Fitting a helical minibinder to a nuclear transport factor 2 family protein

This site asks a binder to cover greasy side chains while accommodating the charged and polar groups among them. The target, a nuclear transport factor 2 family protein from Actinomycetota, presents methionines, leucine and phenylalanine on its helices, interspersed with acids and glutamines and bordered by loops.

Target sequence: MAHPNEEVARSATEALSKGDMEGFLSHHTEDTVVHFPGRGPLAGDYKGRDGVAQMFQKQMTMLDAPPRIETHDILANDDHAVVLNNVSASRKGKTLDQQQVVVLHIKGGKIAEVWLQFSDQQAMDEMASS

Starting binder: SVEDEARELFDELAEAVRNGADSDELREIADRYGFDDNPRLAYLIKIFIVRLGIYGEDLDARIADALREEFMETVRAIQ

Structure prediction before any mutation:
């Protein structure tokens, strides 16, 4: 039987993959925070559902298309979920393929905090800055 | 032009939100504009339906104007 928090992470991931921003954000607490890593233009903390929506807005101005995300596993316990992704993103005709780990802090069945981690942060920062 | 039609859509969405429209009504408004053939613009519209909906009936003219400027700046950037 899948842990309930695995289902939260799975439902959020599925909503995002369909472009269902409302569904995606509905799995988050109102005061959620997303931590985008690195030193590039997307790096920083995005607070609240509006802040997270702004993060995706900014991302779409920088990339040629929404990133392709292939989830190959989701792991969860009472407090956290971890999503293991392969991500492909393109900017100005150049593609970066890498691994991504998404760490979710889940409270009461809602995502309260998110840490994004990338396998080649330097390559991402260089692409985002080019 | 796409830019003119996008501005008209934004204004219609903002007015609907101030009048208490729910998400289904906002999506129906957007569907009438036929932006499905422009995936980046269609995605941007989905984002702004959420952003407008967060304010709801509290969406006053000052906030709506600021959001319109962000929307239009982004529309121009993704073209």
């Amino acid at each position: 039987m899948a842990h309930p928090n695995e289902e939260v992470a799975r439902s959020a991931t599925e909503a995002l993959s369909k472009g269902d921003m409302e569904g995606f954000l509905s799995h988050h607490t109102e005061d959620t925070v997303v931590h985008f890593p690195g030193r590039g233009p997307l790096a920083g903390d995005y607070k609240g559902r509006d802040g997270v929506a702004q993060m995706f807005q900014k991302q779409m101005t920088m990339l040629d298309a929404p990133p392709r995300i292939e989830t190959h596993d989701i792991l969860a316990n009472d407090d956290h979920a971890v999503v293991l992704n392969n991500v492909s993103a393109s900017r100005k005709g150049k593609t970066l393929d890498q691994q991504q780990v998404v760490v979710l802090h889940i409270k009461g069945g809602k995502i309260a905090e998110v840490w994004l981690q990338f396998s080649d942060q330097q390559a991402m920062d260089e692409m985002a800055s080019s | 032009s796409v830019e003119d039609e996008a501005r008209e859509l934004f204004d219609e969405l903002a007015e609907a939100v101030r009048n208490g429209a729910d998400s289904d009504e906002l999506r129906e408004i957007a569907d009438r504009y036929g932006f499905d053939d422009n995936p980046r613009l269609a995605y941007l519209i989905k984002i702004f339906i959420v952003r407008l909906g967060i304010y709801g009936e509290d969406l006053d003219a000052r906030i709506a104007d600021a959001l319109r400027e962000e929307f239009m700046e982004t529309v121009r950037a993704i073209q």

The structures here are computed, and every verdict on binding comes from a prediction about the interface, with nothing measured.

The binder starts with its third helix against target M21, L25, F56, Q57 and M60, flanked by contacts from its second and fourth. Each round makes replacements in the parent, the best binder so far, which stays in place unless a successor is named.

What do R51Q and I78E do?

Prediction: Binding is predicted to be much weaker. In the parent, binder R51 forms a salt bridge with target D50 and a hydrogen bond to Q57, while binder I78 rests on target M60 and T61. The variant has no reliable pose. Removing a charge pair or putting an acid beside methionine could each be responsible.

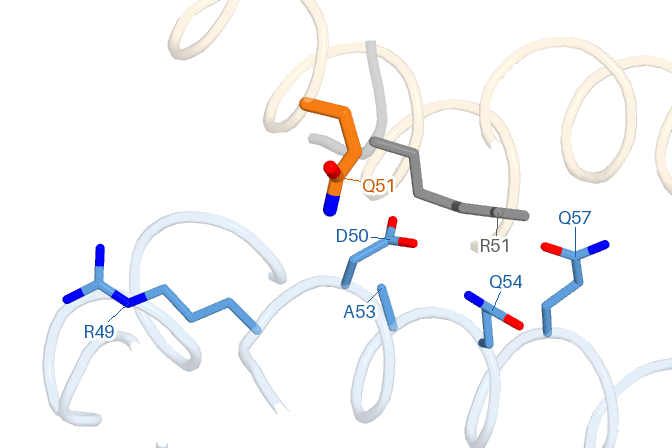
R51Q laid onto the parent's pose near target D50, Q54 and Q57, with old side chains gray, new ones orange and target residues blue. Only one of the repeated predictions is pictured each time, with dashes for its possible hydrogen bonds; some don't hold up in repeat predictions, and the text doesn't count them.

How do V50G and G53A fare?

Prediction: A large predicted gain makes this the new parent. Binder V50 presses on target M21, E22 and L25, which glycine only grazes, and the new alanine reaches target E22. Binder K46 now meets target G19 and binder I54 meets target L25, although binder R27 loses its salt bridge to target E22. Less bulk at 50 may let the helix settle closer, but neither replacement is tested alone.

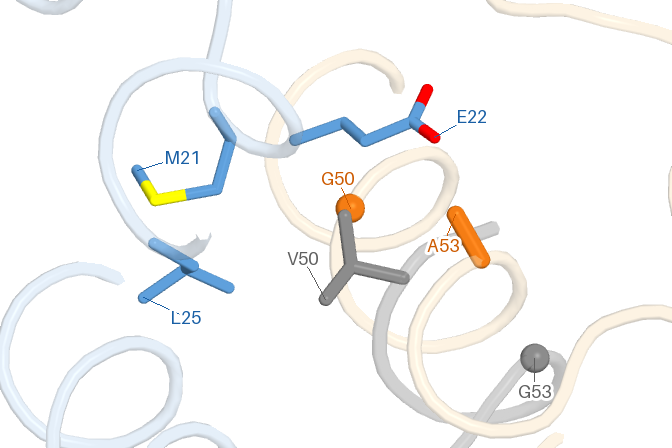
V50G and G53A beside target M21, E22 and L25.

What about I47L with E70D?

Prediction: The pair scores below the parent. Leucine keeps target F56 and Q57 but trades target A53 for M21, and aspartate preserves the hydrogen bond to target Q57. Binder R40 loses its bond to the target M60 backbone, so different branching at 47 may shift the helix.

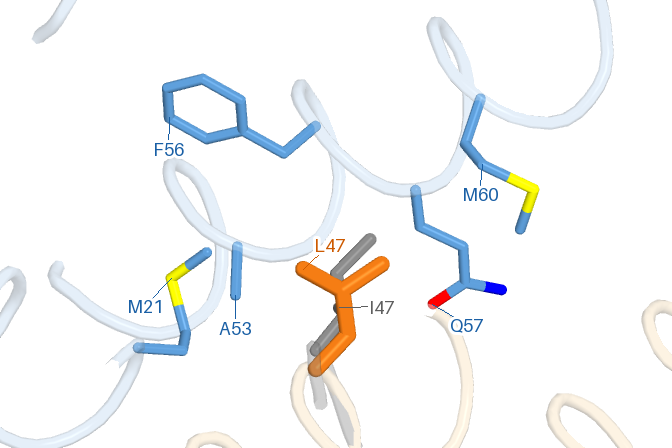
I47L among target M21, A53, F56 and Q57.

What follows from R40V and G50D?

Prediction: A large predicted loss, with no dependable pose. Binder R40 donates hydrogen bonds to the backbone of target M60 and L63, which a valine side chain cannot do. Aspartate at 50 would also bring negative charge near target E22. Either could be costly.

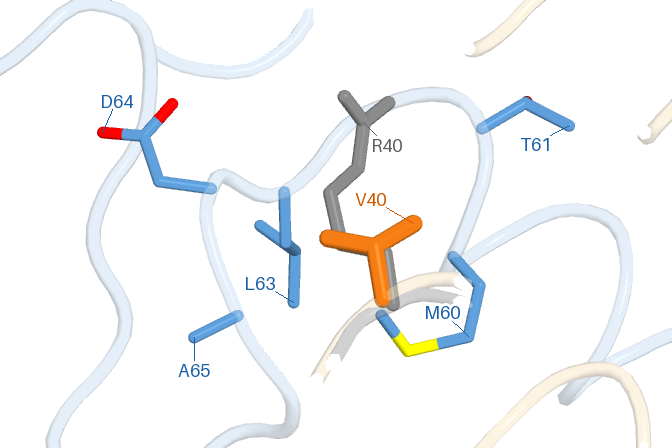
R40V laid onto the parent's pose near target M60, L63 and D64.

How does I47L do alongside R27K?

Prediction: This variant ranks far worse. Leucine again exchanges target A53 for M21, and binder R40 slips off target D64. Binder R27 only brushes target D20, and lysine finds no lasting partner. These modest shifts do not explain the size of the drop.

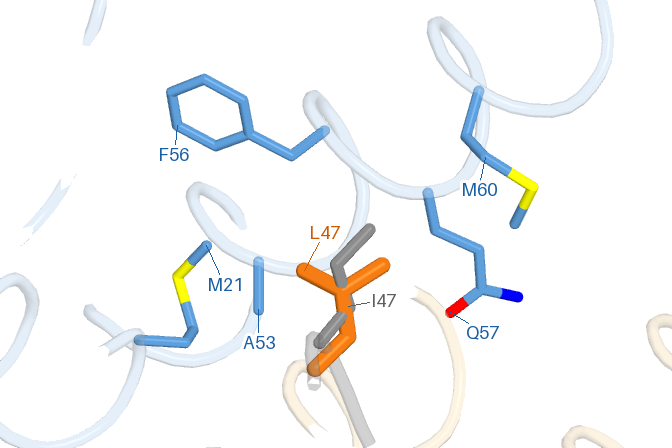
I47L with target M21, A53, F56 and Q57.

What is the effect of Y43G and T74I?

Prediction: Together they are predicted to be neutral. Glycine gives up most of the tyrosine's packing on target M60 and P66. Isoleucine at 74 replaces a hydrogen bond to target Q57 with packing on Q57 and T61, and binder P39 reaches target A65. Gains and losses may cancel.

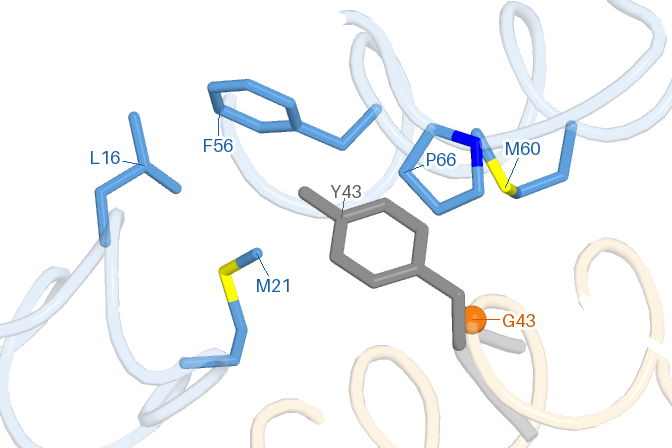
Y43G facing target F56, M60 and P66.

Where do G50V and A53L rank?

Prediction: They rank worse than the parent. Valine packs on target M21 and E22, while leucine hardly reaches E22. Binder R27 regains its salt bridge, but binder K46 and I54 lose target G19 and L25. The added bulk seems to undo the seating seen in round 2.

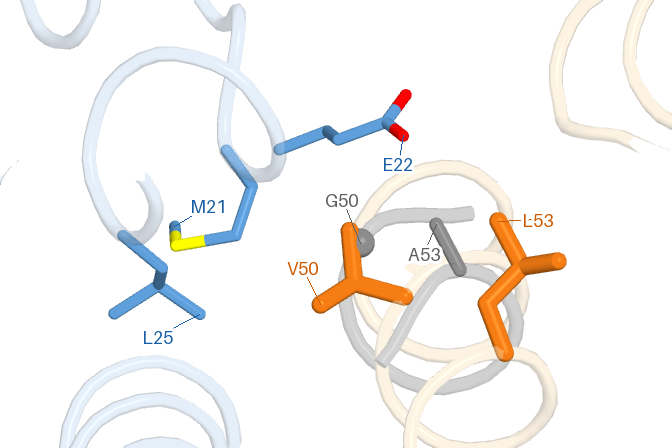
G50V and A53L beside target M21, E22 and L25.

What happens with I47H and G50A?

Prediction: The pair is predicted to be strongly deleterious, and no credible pose emerges. Histidine puts a polar ring where isoleucine lies against target A53, F56 and Q57, and alanine adds a methyl group facing target M21. Their effects cannot be separated.

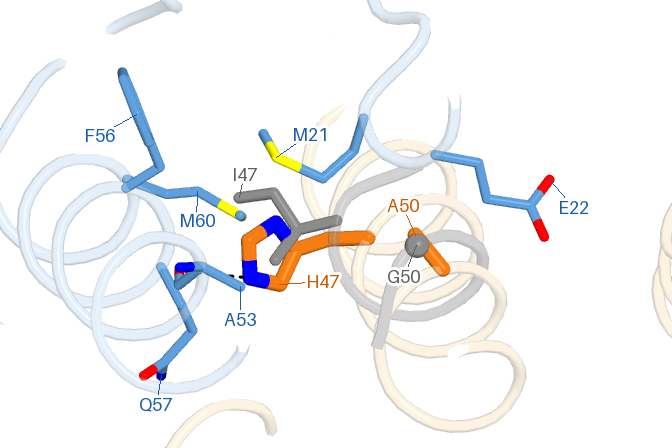
I47H and G50A near target M21, E22, A53 and F56.

What comes of L44Y and A53K?

Prediction: Predicted binding is far weaker. Lysine gains a salt bridge with target E22, and tyrosine packs on target Q57, which the leucine only skims. However, binder F48 and T74 both lose Q57. The ring may displace its neighbours, at a cost the new charge pair does not repay.

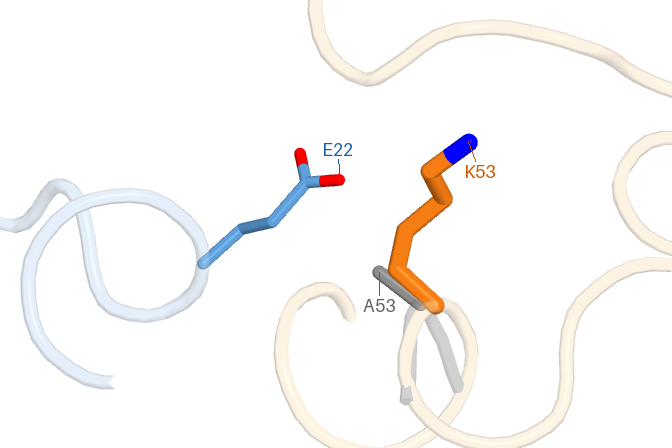
A53K next to target E22.

How do Y43I and G50L compare with the parent?

Prediction: They score far below it. Isoleucine keeps target M60 but loses P66, and leucine packs on target M21, E22 and L25. Meanwhile binder R40 lets go of target L63 and D64, and binder K46 leaves target G19. Filling position 50 may lever the helix away from these loops.

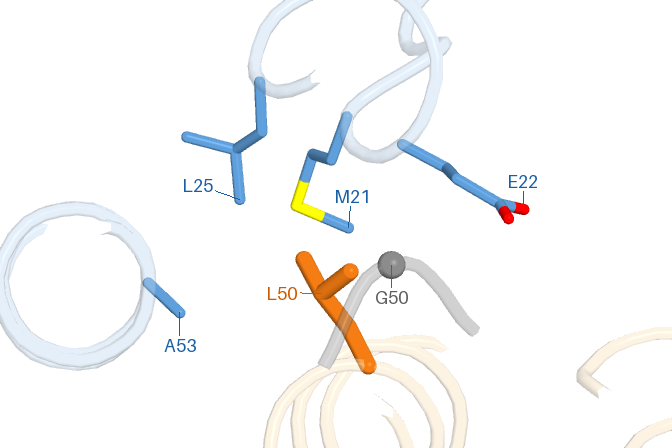
G50L with target M21, E22 and L25.

What do S23A and I54L bring?

Prediction: They are predicted to be beneficial, and the variant becomes the parent. Alanine packs on target E22 in place of serine's hydrogen bond, leucine keeps isoleucine's partners, target L25, R49 and D50, and binder R27 gains a salt bridge with target D20. Both new residues favor helices, which may help, though their shares are unknown.

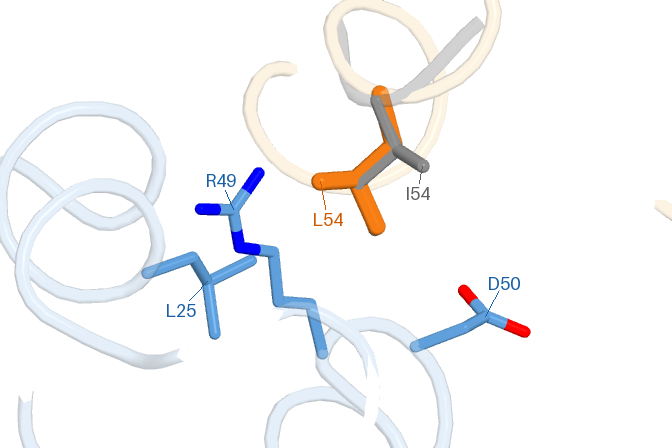
I54L against target L25, R49 and D50.

And E28A with Y43F?

Prediction: This pair ranks better and is carried forward as the parent. Phenylalanine retains target M60 and P66 and adds F56, perhaps because a ring without a hydroxyl sits more comfortably in this greasy patch. Position 28 has no persistent target contact either way, but an indirect contribution remains possible.

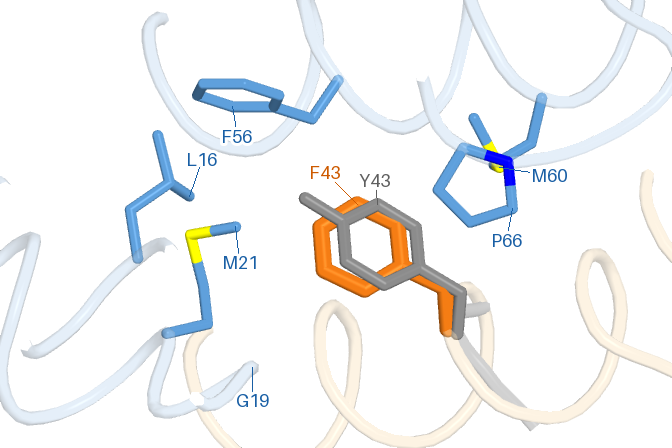
Y43F among target F56, M60 and P66.

How does I47L fare with G50T?

Prediction: The predicted loss is large. Leucine once more swaps target A53 for M21, which threonine also contacts. Binder A23, R27 and R40 lose target E22, D20 and D64, respectively. Crowding around target M21 may loosen both edges of the interface.

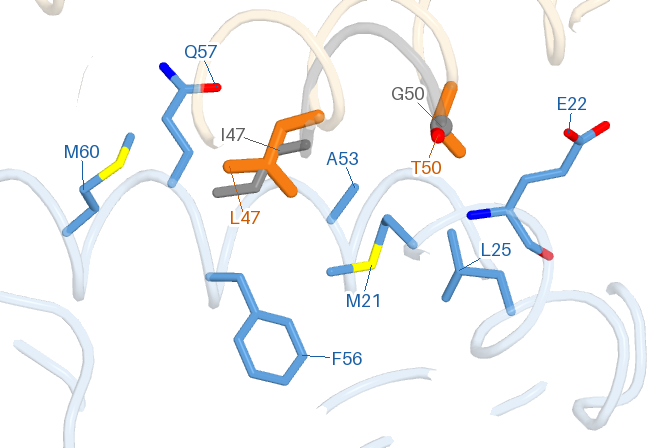
I47L and G50T around target M21, E22, A53 and F56.

What do K46Y and L54F do?

Prediction: They score far below the parent, leaving the pose uncertain. Binder K46 lies against target G19, and binder L54 against target L25, R49 and D50. Rigid rings may not fit where these aliphatic chains do.

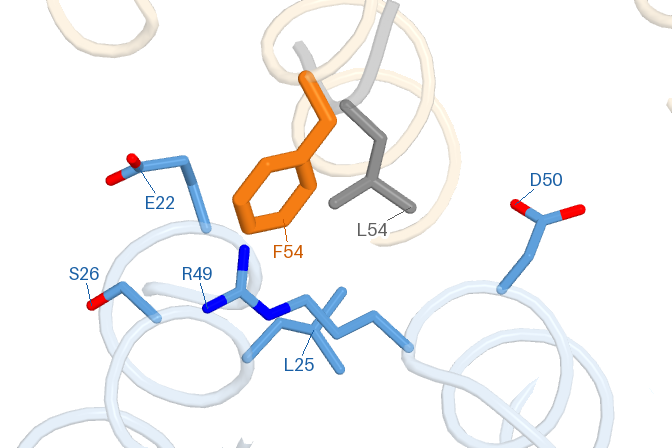
L54F near target L25, R49 and D50.

What about K46H and R51L?

Prediction: Predicted binding is much weaker, and no trustworthy pose is found. Leucine can make neither the arginine's salt bridge to target D50 nor its hydrogen bond to Q57. That echoes round 1, although histidine beside target G19 could also contribute.

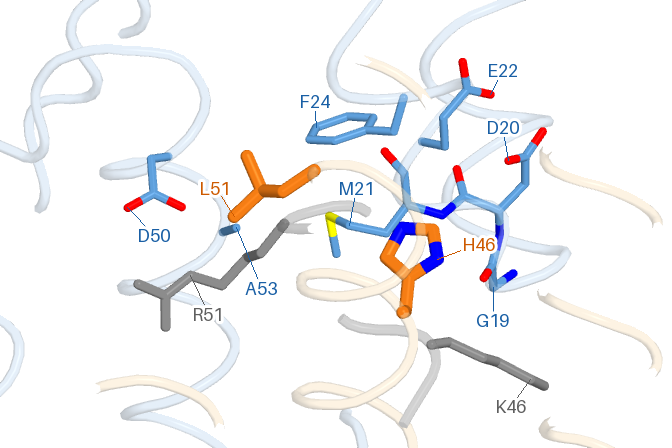
R51L and K46H laid onto the parent's pose near target G19, D50 and A53.

How do F43W and L54F turn out?

Prediction: The variant ranks far worse. Tryptophan keeps target M60 and P66 and extends to A65 and P67, but loses F56. Phenylalanine at 54 holds only target R49, giving up L25 and D50. Both larger side chains appear to trade away hydrophobic partners on the target's helices.

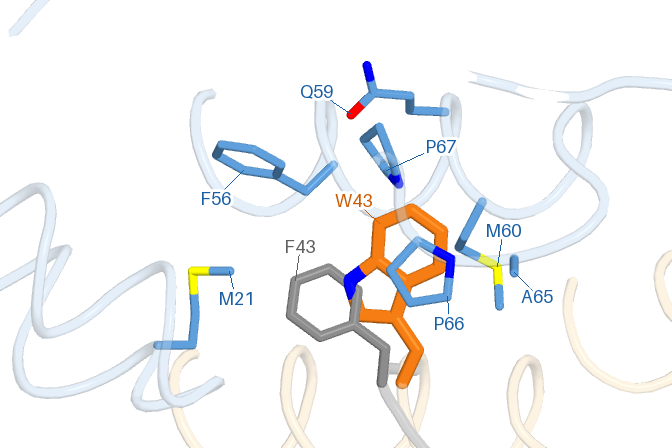
F43W beside target F56, M60, A65, P66 and P67.

What is the result of G50A and E70W?

Prediction: They are predicted to be highly deleterious, with no convincing pose. Tryptophan is far bulkier than binder E70, which lightly touches target Q57. Alanine at 50 also features in the loss of round 8, suggesting, without isolating it, that even a methyl group may be too much.

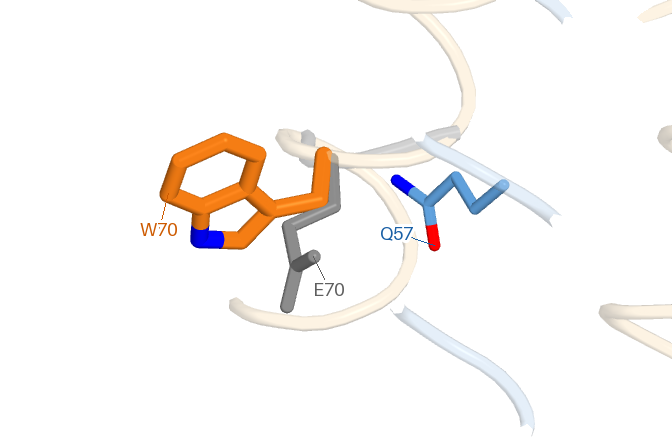
E70W laid onto the parent's pose near target Q57.

What happens with P39S and R51A?

Prediction: A large predicted loss, and the binder cannot be placed with confidence. Binder P39 only skims target A65 and P66, whereas alanine at 51 removes the polar links to target D50 and Q57. The missing arginine is the likelier cause, though serine may alter the start of the helix.

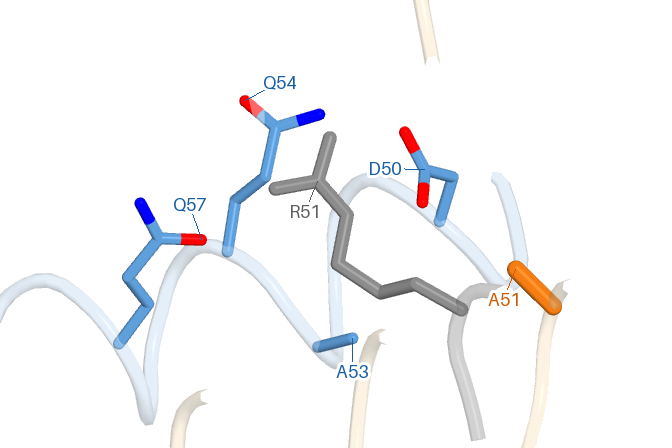
R51A laid onto the parent's pose near target D50, Q54 and Q57.

Which design ranks best overall?

The product of round 12, carrying S23A, E28A, Y43F, V50G, G53A and I54L. It ranks far above the start, and its predicted interface is confident.

Final binder: SVEDEARELFDELAEAVRNGADADELRAIADRYGFDDNPRLAFLIKIFIGRLALYGEDLDARIADALREEFMETVRAIQ

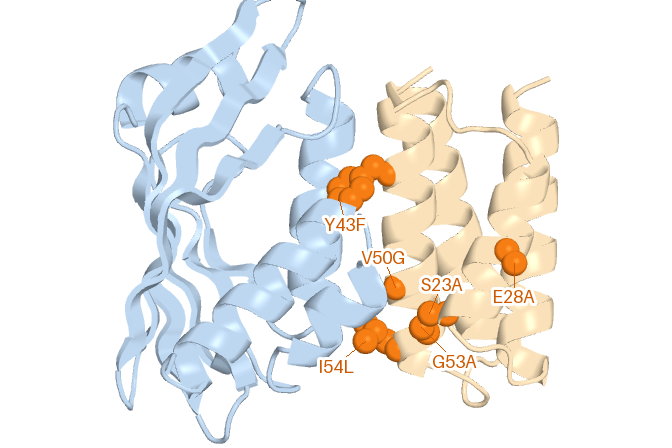
The final complex, with the target pale blue, the binder pale orange and side chains that differ from the start as orange spheres.

What does this target want from a binder?

Because replacements come in pairs, preferences at single positions are inferences. The predictions favor a third helix with glycine at 50 and alanine at 53, facing target M21, E22 and L25. Around them they favor moderate hydrophobic bulk: isoleucine at 47 on target A53, F56 and Q57, leucine at 54 on target L25, and phenylalanine at 43 on target F56, M60 and P66, although a variant lacking that ring holds level when paired with T74I.

They also favor arginines at 51, for target D50 and Q57, and at 40, for the backbone of target M60 and L63. Binder A23, R27 and K46 cover target E22, D20 and G19, respectively, while binder F48 and T74 hold target Q57.

The changes to avoid, on these predictions, are any side chain at 50, loss of either of those arginines, leucine or histidine at 47, long side chains at 53, tryptophan at 43, and rings at 44, 46 or 54.